# Changing a minibinder against an Rrf2 family transcriptional regulator

The target is an Rrf2 family transcriptional regulator from unclassified Elusimicrobiota, possibly just one domain of it.

Target sequence: MKFFKKNTDYAVRAIMYLARNRDRFISSSEISEKEGISLYFMRRILQILTNKKIVTSKEGISGGVKLSADVNTINVAKLMKIFQGRIELSDCKLKKDACPKRSQCVIRKRIKYIESKVITEFNNITVEGLLKDWEVARWK

Starting binder: GPAAEAALMEEMLAFVREQIKKGNSETAFELFKEKNKDQPALFERAFDLMLKTKAGDEVMEEAMAQD

A model of the two together, with the target as the first chain:
Amino acid sequence: MKFFKKNTDYAVRAIMYLARNRDRFISSSEISEKEGISLYFMRRILQILTNKKIVTSKEGISGGVKLSADVNTINVAKLMKIFQGRIELSDCKLKKDACPKRSQCVIRKRIKYIESKVITEFNNITVEGLLKDWEVARWK
Amino acid sequence: GPAAEAALMEEMLAFVREQIKKGNSETAFELFKEKNKDQPALFERAFDLMLKTKAGDEVMEEAMAQD
Repeated sequence: MKFFKKNTDYAVRAIMYLARNRDRFISSSEISEKEGISLYFMRRILQILTNKKIVTSKEGISGGVKLSADVNTINVAKLMKIFQGRIELSDCKLKKDACPKRSQCVIRKRIKYIESKVITEFNNITVEGLLKDWEVARWK
Repeated sequence: GPAAEAALMEEMLAFVREQIKKGNSETAFELFKEKNKDQPALFERAFDLMLKTKAGDEVMEEAMAQD
């Protein structure tokens, strides 16, 4: 069971790279090369981020993308929702309108509480926080 | 032209789907680009066209999914 998927990881890494290079437009090729991500996957990631107004794009030979959202407003929960969908710990049927049995209702309430705590923890992981971690990380 | 772009896009979709079956999703587009290195502008226009289609969205989602 994996909660943090490849597409979200690529998006986080792309956004961190853009945040460290805010003063210029950056090509998808540059991000792909520096982060070791397929160019064509990176182009798709950046297309989605542009549509969500997290980055701004510029056309032309010297074009590329630039971060437009504040790094303290971008968090992992938001990116997970965009790239992999809503965090759900139980079958969608259990979340539908009806709890036909009391036993299902009590279990569902407990699972929803855990789900909300997980979402809260991912909301607390901001790009700003990851950038601070990046600055102090040892890398070999 | 537009007919050539659409034709290459359909080839691209078919090629990438086969690469996904083989577990080569990460490199599929780069491999197709290499197969079409004699027509790089047409490749890029076909890729951009693909990204605007429902079939392209589905292929990209499958290719970018884990494994």

All structures and binding changes here are computational predictions, not experimental observations.

## Trial 1: K33Y and D57H

The starting binder is the first baseline. Its Lys33, in helix 2, hydrogen-bonds to the target's Tyr40, and its Asp57, in helix 4, forms a salt bridge with the target's Arg44.

For binding, K33Y with D57H is predicted to be detrimental. Both new side chains only graze their partners. Losing two polar links probably outweighs the hydrogen bonds gained elsewhere.

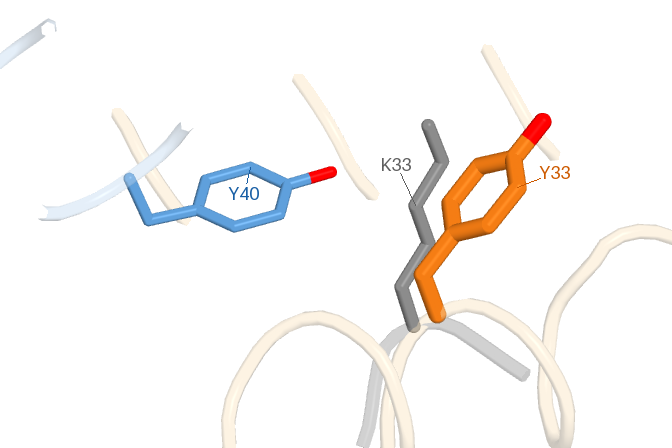
K33Y beside the target's Tyr40, with the old side chain gray, the new one orange and target residues blue. Dashes in these pictures mark polar contacts in a single prediction; only those that persist from model to model count as bonds in the text.

## Trial 2: K33M and M64V

The binder's Lys33 hydrogen-bonds to the target's Tyr40, while Met64, in helix 4, rests against the target's Asn7, Phe41, Arg44 and Ile45.

In the model, K33M with M64V underperforms the baseline. Met33 loses the hydrogen bond, and the short Val64 gains the target's Tyr10 but misses Arg44 and Ile45. Either loss could be responsible.

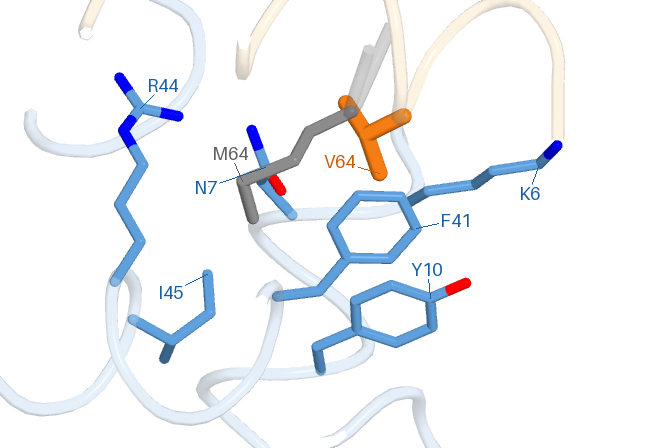
M64V with the target's Asn7, Tyr10, Phe41, Arg44 and Ile45.

## Trial 3: M60F and M64F

These methionines lie a turn apart on binder helix 4. Both touch the target's Phe41 and Arg44, and Met64 also reaches Asn7 and Ile45.

The M60F and M64F variant is predicted to bind more tightly and becomes the baseline. Every methionine contact survives, while Phe60 adds the target's Tyr40 and Phe64 adds its Tyr10. Broad, rigid rings probably cover this aromatic surface better, though their separate contributions are unknown.

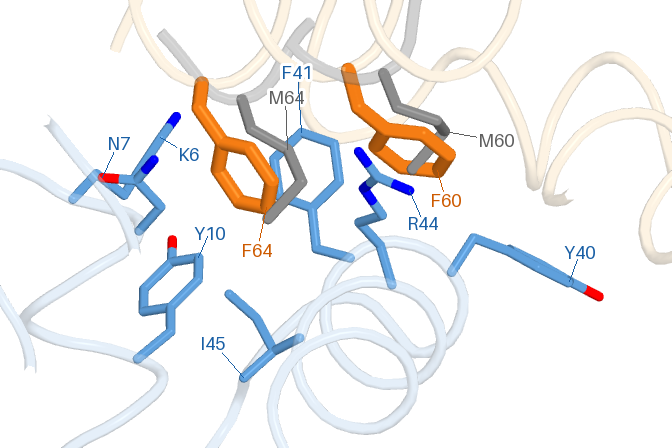
M60F and M64F with the target's Tyr10, Tyr40, Phe41 and Arg44.

## Trial 4: E26R and F60R

Glu26, in binder helix 2, forms a salt bridge with the target's Lys6, hydrogen-bonds to Tyr10 and touches Phe41. The binder's Phe60 meets the target's Tyr40, Phe41 and Arg44.

Checked computationally, E26R with F60R looks like a major downgrade. The model cannot place this variant reliably. Positive charges facing the target's Lys6 and Arg44 would plausibly be repelled.

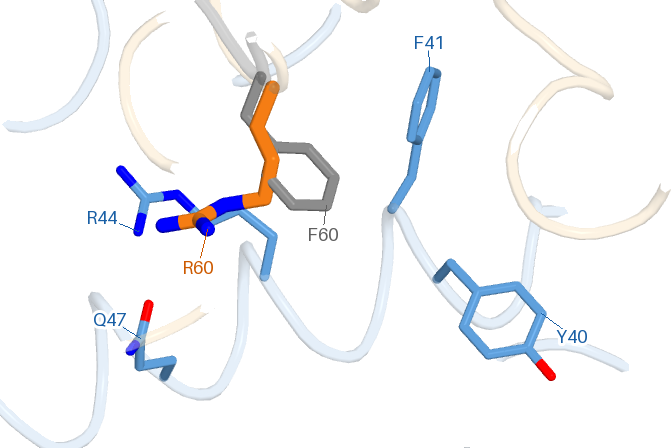
F60R, overlaid on the earlier pose, with the target's Tyr40, Phe41 and Arg44.

## Trial 5: F43V and L51N

In binder helix 3, Phe43 leans on the target's Tyr40. Leu51 touches the target's Gln47, with which it also shares a backbone hydrogen bond.

F43V with L51N renders the binder less sticky in the prediction. Asn51 trades that bond for one to the target's Arg44. Val43 hardly reaches Tyr40, which also loses the binder's Lys33 and Phe60, although Glu44 gains a bond to it. Thinner packing around Tyr40 may be the cost.

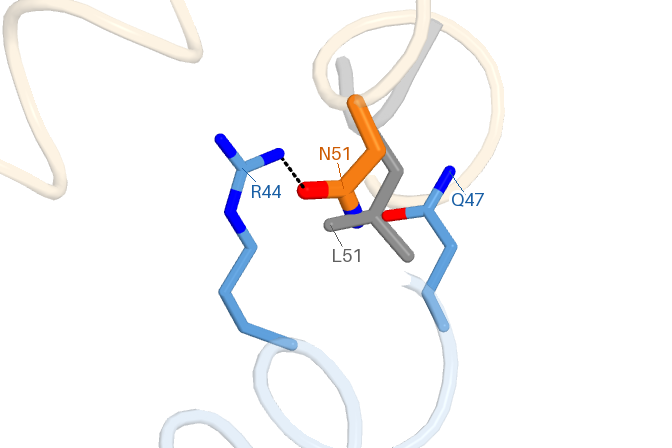
L51N with the target's Arg44 and Gln47.

## Trial 6: F29V and F43W

The binder's Phe29, in helix 2, and Phe43, in helix 3, both press against the target's Tyr40.

Should the binder carry F29V and F43W, its affinity is expected to fall sharply. No dependable binding arrangement emerges. Shrinking one side chain while enlarging the other may distort the niche that holds Tyr40.

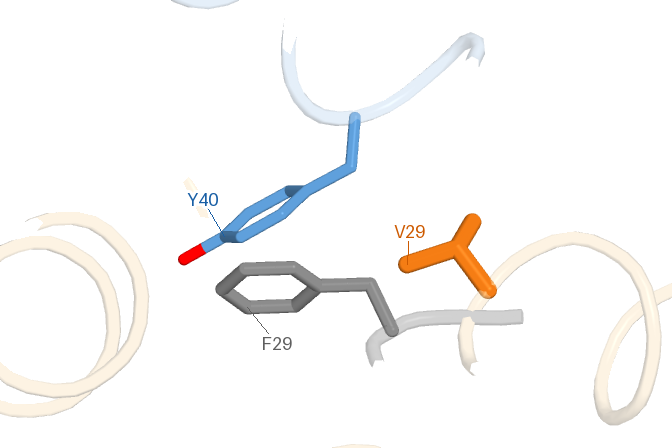
F29V beside the target's Tyr40.

## Trial 7: E44Y and F64H

Glu44, in binder helix 3, forms a salt bridge with the target's Arg43. The binder's Phe64 spans the target's Asn7, Tyr10, Phe41, Arg44 and Ile45.

E44Y with F64H is predicted to be highly detrimental, and the binder's position becomes uncertain. Tyrosine lacks the charge for a salt bridge, and histidine is smaller and more polar than phenylalanine, so both changes may contribute.

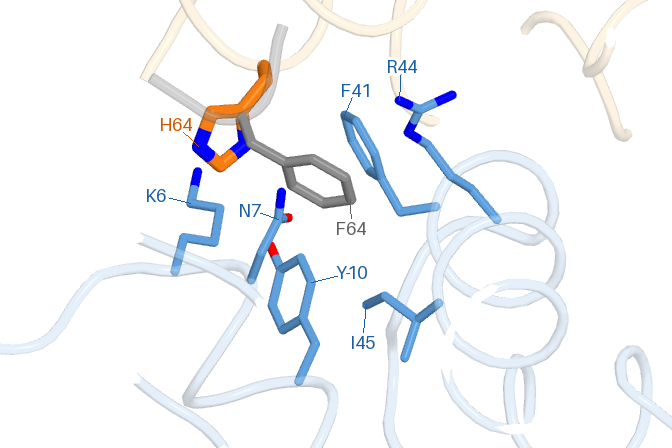
F64H with the target's Asn7, Tyr10, Phe41, Arg44 and Ile45.

## Trial 8: E44D and F64Q

Here too, the binder's Glu44 starts out paired with the target's Arg43, and Phe64 covers the patch around the target's Phe41.

E44D with F64Q falls far short of the baseline in the model. Asp44 makes no lasting contact, perhaps because it is one carbon shorter. Gln64 shifts toward the target's Lys5 and hydrogen-bonds to the backbone of Asn7 and Phe83. These bonds apparently cannot replace the salt bridge and aromatic packing.

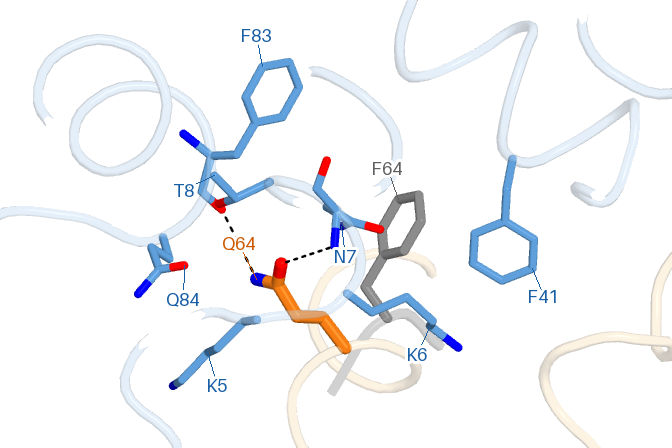
F64Q with the target's Lys5, Asn7, Phe41 and Phe83.

## Trial 9: L51Q and A63G

The binder's Leu51 sits against the target's Gln47, and Ala63, in helix 4, touches the target's Phe41.

The L51Q and A63G variant is predicted to bind less tightly than the baseline. Gln51 still touches Gln47, but the backbone hydrogen bond moves to the target's Arg44. Gly63 scarcely brushes Phe41. Glycine removes a methyl group and tends to destabilize helices, which could explain part of the decline.

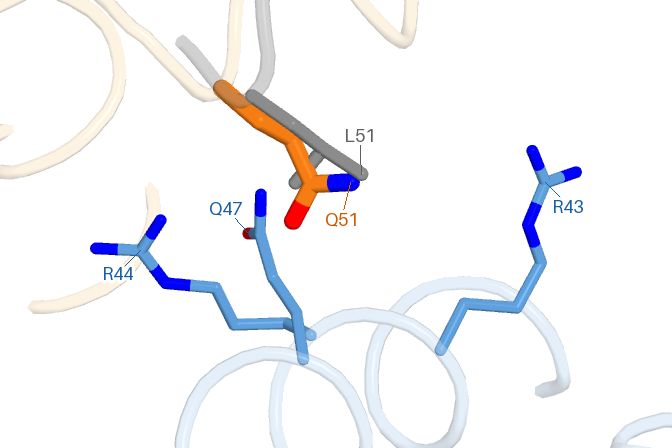
L51Q with the target's Arg43, Arg44 and Gln47.

## Trial 10: F29Y and F47M

The binder's Phe29 contacts the target's Tyr40, while Phe47, in helix 3, lies against both Tyr40 and Arg43.

In the calculation, F29Y with F47M looks like a steep downgrade, with no trustworthy docking position. An added hydroxyl may crowd the niche around Tyr40, or flexible methionine may be a poor substitute for a flat ring.

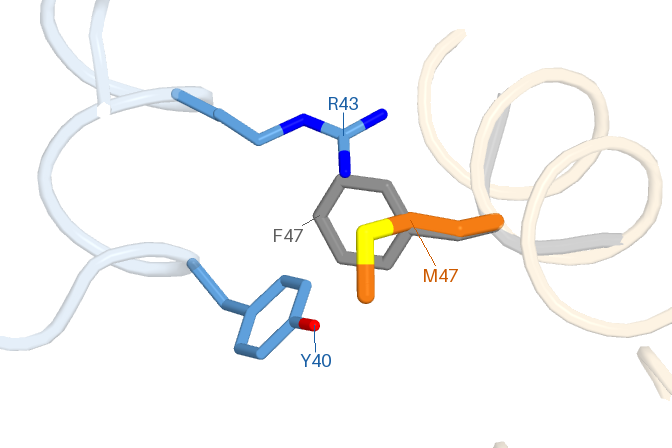
F47M, overlaid on the earlier pose, with the target's Tyr40 and Arg43.

## Trial 11: F47E and D48S

Phe47 meets the target's Tyr40 and Arg43, and its neighbor in binder helix 3, Asp48, forms a salt bridge with that arginine.

F47E with D48S makes the binder far less sticky in the model, which cannot settle on a complex. Although an acid remains in this stretch, it probably cannot make up for both the ring and the original salt bridge.

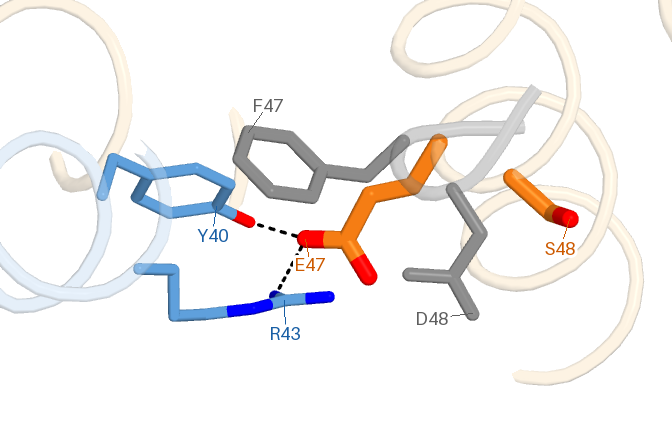
F47E and D48S with the target's Tyr40 and Arg43.

## Trial 12: K54G

Lys54, in binder helix 4, has no persistent contact with the target.

With K54G, affinity is expected to hold about steady, and the baseline stays as it is. Gly54 makes no lasting contact either, which likely explains the tolerance. The binder's Phe60 loses touch with the target's Tyr40, suggesting that this one contact is dispensable.

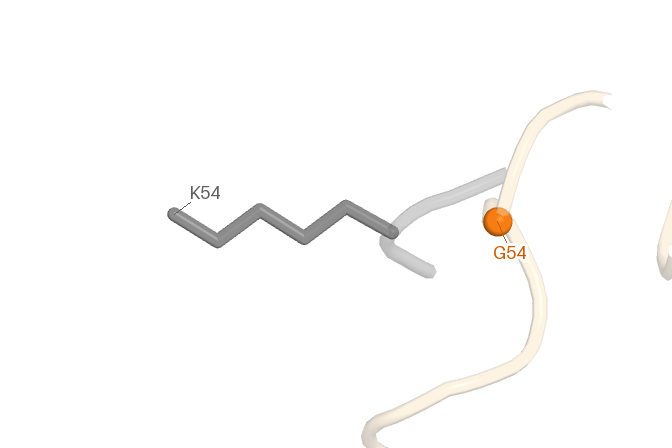
K54G, with the old binder overlaid on the new pose and no target residue near enough to draw.

## Trial 13: E26R

The binder's Glu26 engages the target's Lys6, Tyr10 and Phe41.

For binding, E26R alone is predicted to be strongly detrimental. Arg26 abandons all these partners for a hydrogen bond to the backbone of the target's Gly36. The binder's terminal Asp67 takes them up, apparently without making good the loss. Charge reversal beside Lys6 is the likely cause, and this change could account for trial 4 by itself.

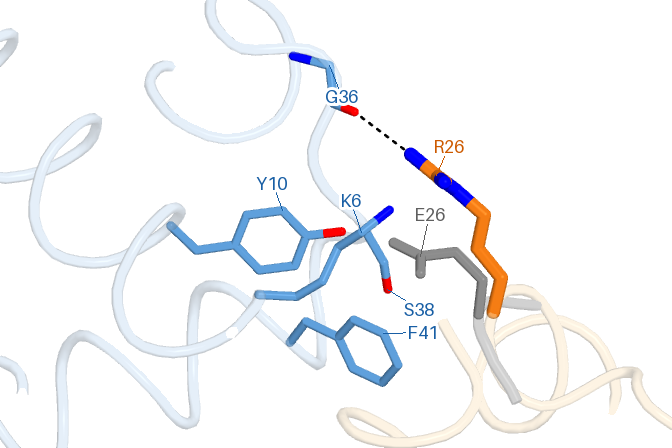
E26R with the target's Lys6, Tyr10, Gly36 and Phe41.

## Trial 14: F47E and L51Q

A turn apart on binder helix 3, Phe47 touches the target's Tyr40 and Arg43, and Leu51 touches its Gln47.

F47E with L51Q trails the baseline by a wide margin in the prediction, and its placement is unreliable. All three variants lacking Phe47 share this fate, which suggests that the ring is an anchor, although it is never changed alone.

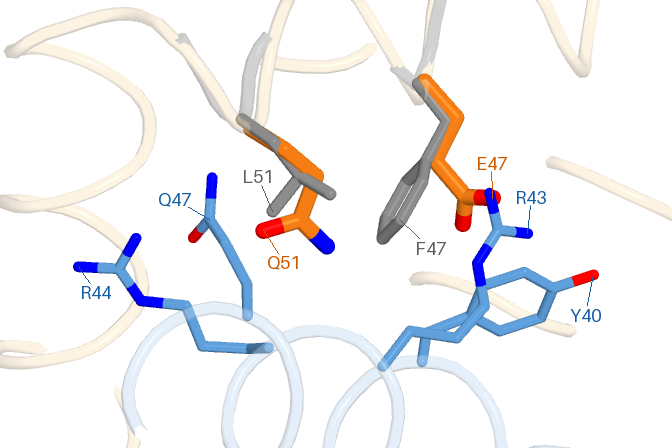
F47E and L51Q, overlaid on the earlier pose, with the target's Tyr40, Arg43, Arg44 and Gln47.

## Trial 15: D57E and F64L

The target's Arg44 meets both of these helix 4 residues, binder Asp57 through a salt bridge and Phe64 through packing.

The D57E and F64L variant is predicted to bind much less tightly than the baseline. Glu57 keeps the charge but loses the bridge. Leu64 retains the target's Asn7, Tyr10 and Phe41 but misses Arg44 and Ile45. Both changes preserve chemical character, so length and shape probably matter too.

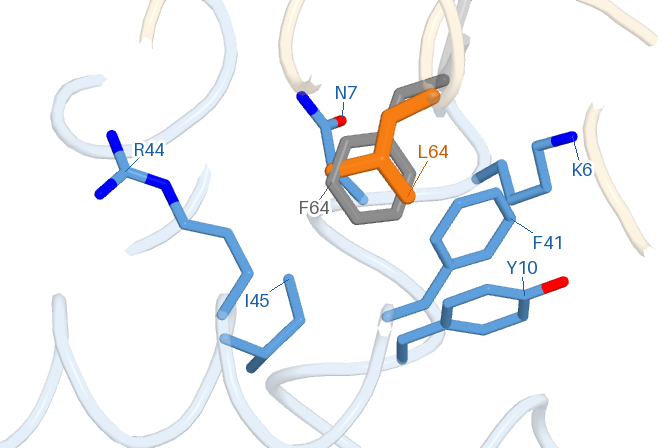
F64L with the target's Asn7, Tyr10, Phe41, Arg44 and Ile45.

## Trial 16: F64E

The binder's Phe64 covers the target's Tyr10, Phe41 and Ile45, along with Asn7 and Arg44.

Tested computationally, F64E looks like a severe downgrade. Glu64 moves to the target's Lys5, Lys6 and Asn7, hydrogen-bonding to the backbone of the last two. Like glutamine in trial 8, it leaves the hydrophobic patch, probably because burying a polar group there is costly.

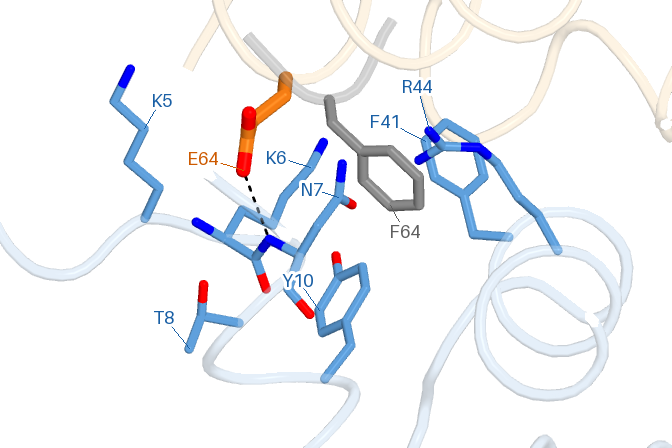
F64E with the target's Lys5, Lys6, Asn7, Tyr10 and Phe41.

## Trial 17: L51M

The binder's Leu51 lies against the target's Gln47 and shares a backbone hydrogen bond with it.

L51M renders the binder stickier in the prediction and becomes the baseline. Met51 keeps both interactions and adds packing against the target's Arg44. Its longer, unbranched, nonpolar chain probably fits along the arginine's hydrocarbon stem. Asparagine and glutamine, tried here only alongside other changes, offer less nonpolar surface.

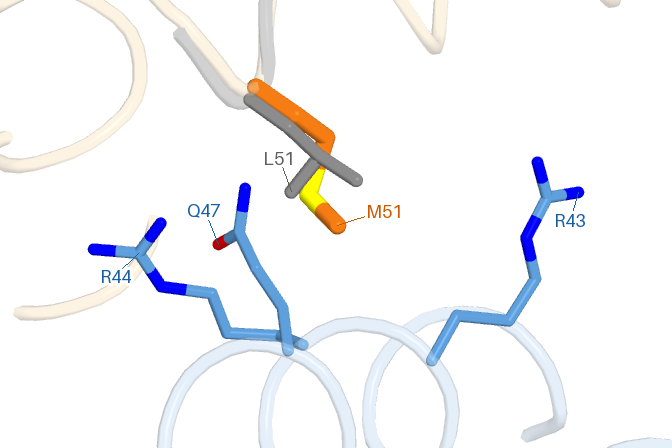
L51M with the target's Arg43, Arg44 and Gln47.

## The final design and what the target wants

The best design carries L51M, M60F and M64F, and is predicted to bind far better than the starting binder, with a confidently modelled interface.

Final binder: GPAAEAALMEEMLAFVREQIKKGNSETAFELFKEKNKDQPALFERAFDLMMKTKAGDEVFEEAFAQD

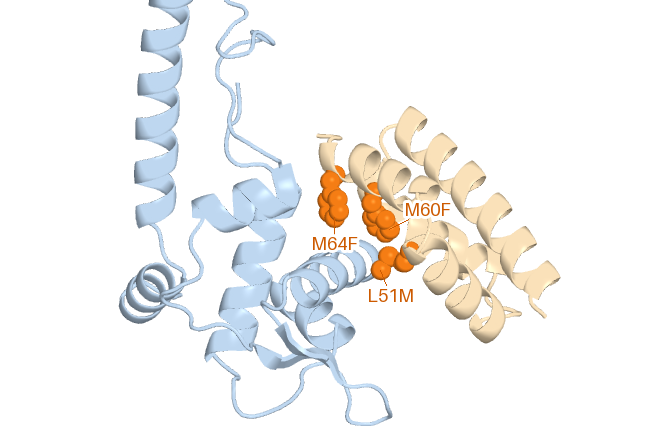
The whole final complex, with the target pale blue, the binder pale orange and the changed side chains as orange spheres.

The predictions favor broad nonpolar cover for the target's aromatic residues. Binder Phe60 and Phe64, with the small Ala63, cover the region around the target's Phe41. Binder Phe29, Phe43 and Phe47 surround the target's Tyr40, which hydrogen-bonds to Lys33. At binder position 51, methionine is preferred for reaching both Arg44 and Gln47 on the target.

They also favor acids of the right length opposite the target's positive charges: binder Glu26 for Lys6, Glu44 and Asp48 for Arg43, and Asp57 for Arg44.

The clearest things to avoid, each shown by a single change, are arginine at binder position 26 and glutamate at 64. Paired changes also argue against smaller or polar replacements for the phenylalanines, and against swapping aspartate and glutamate. In these predictions, new hydrogen bonds do not repay lost packing and salt bridges, and the gains come from extending nonpolar contact while keeping the charge pairs intact.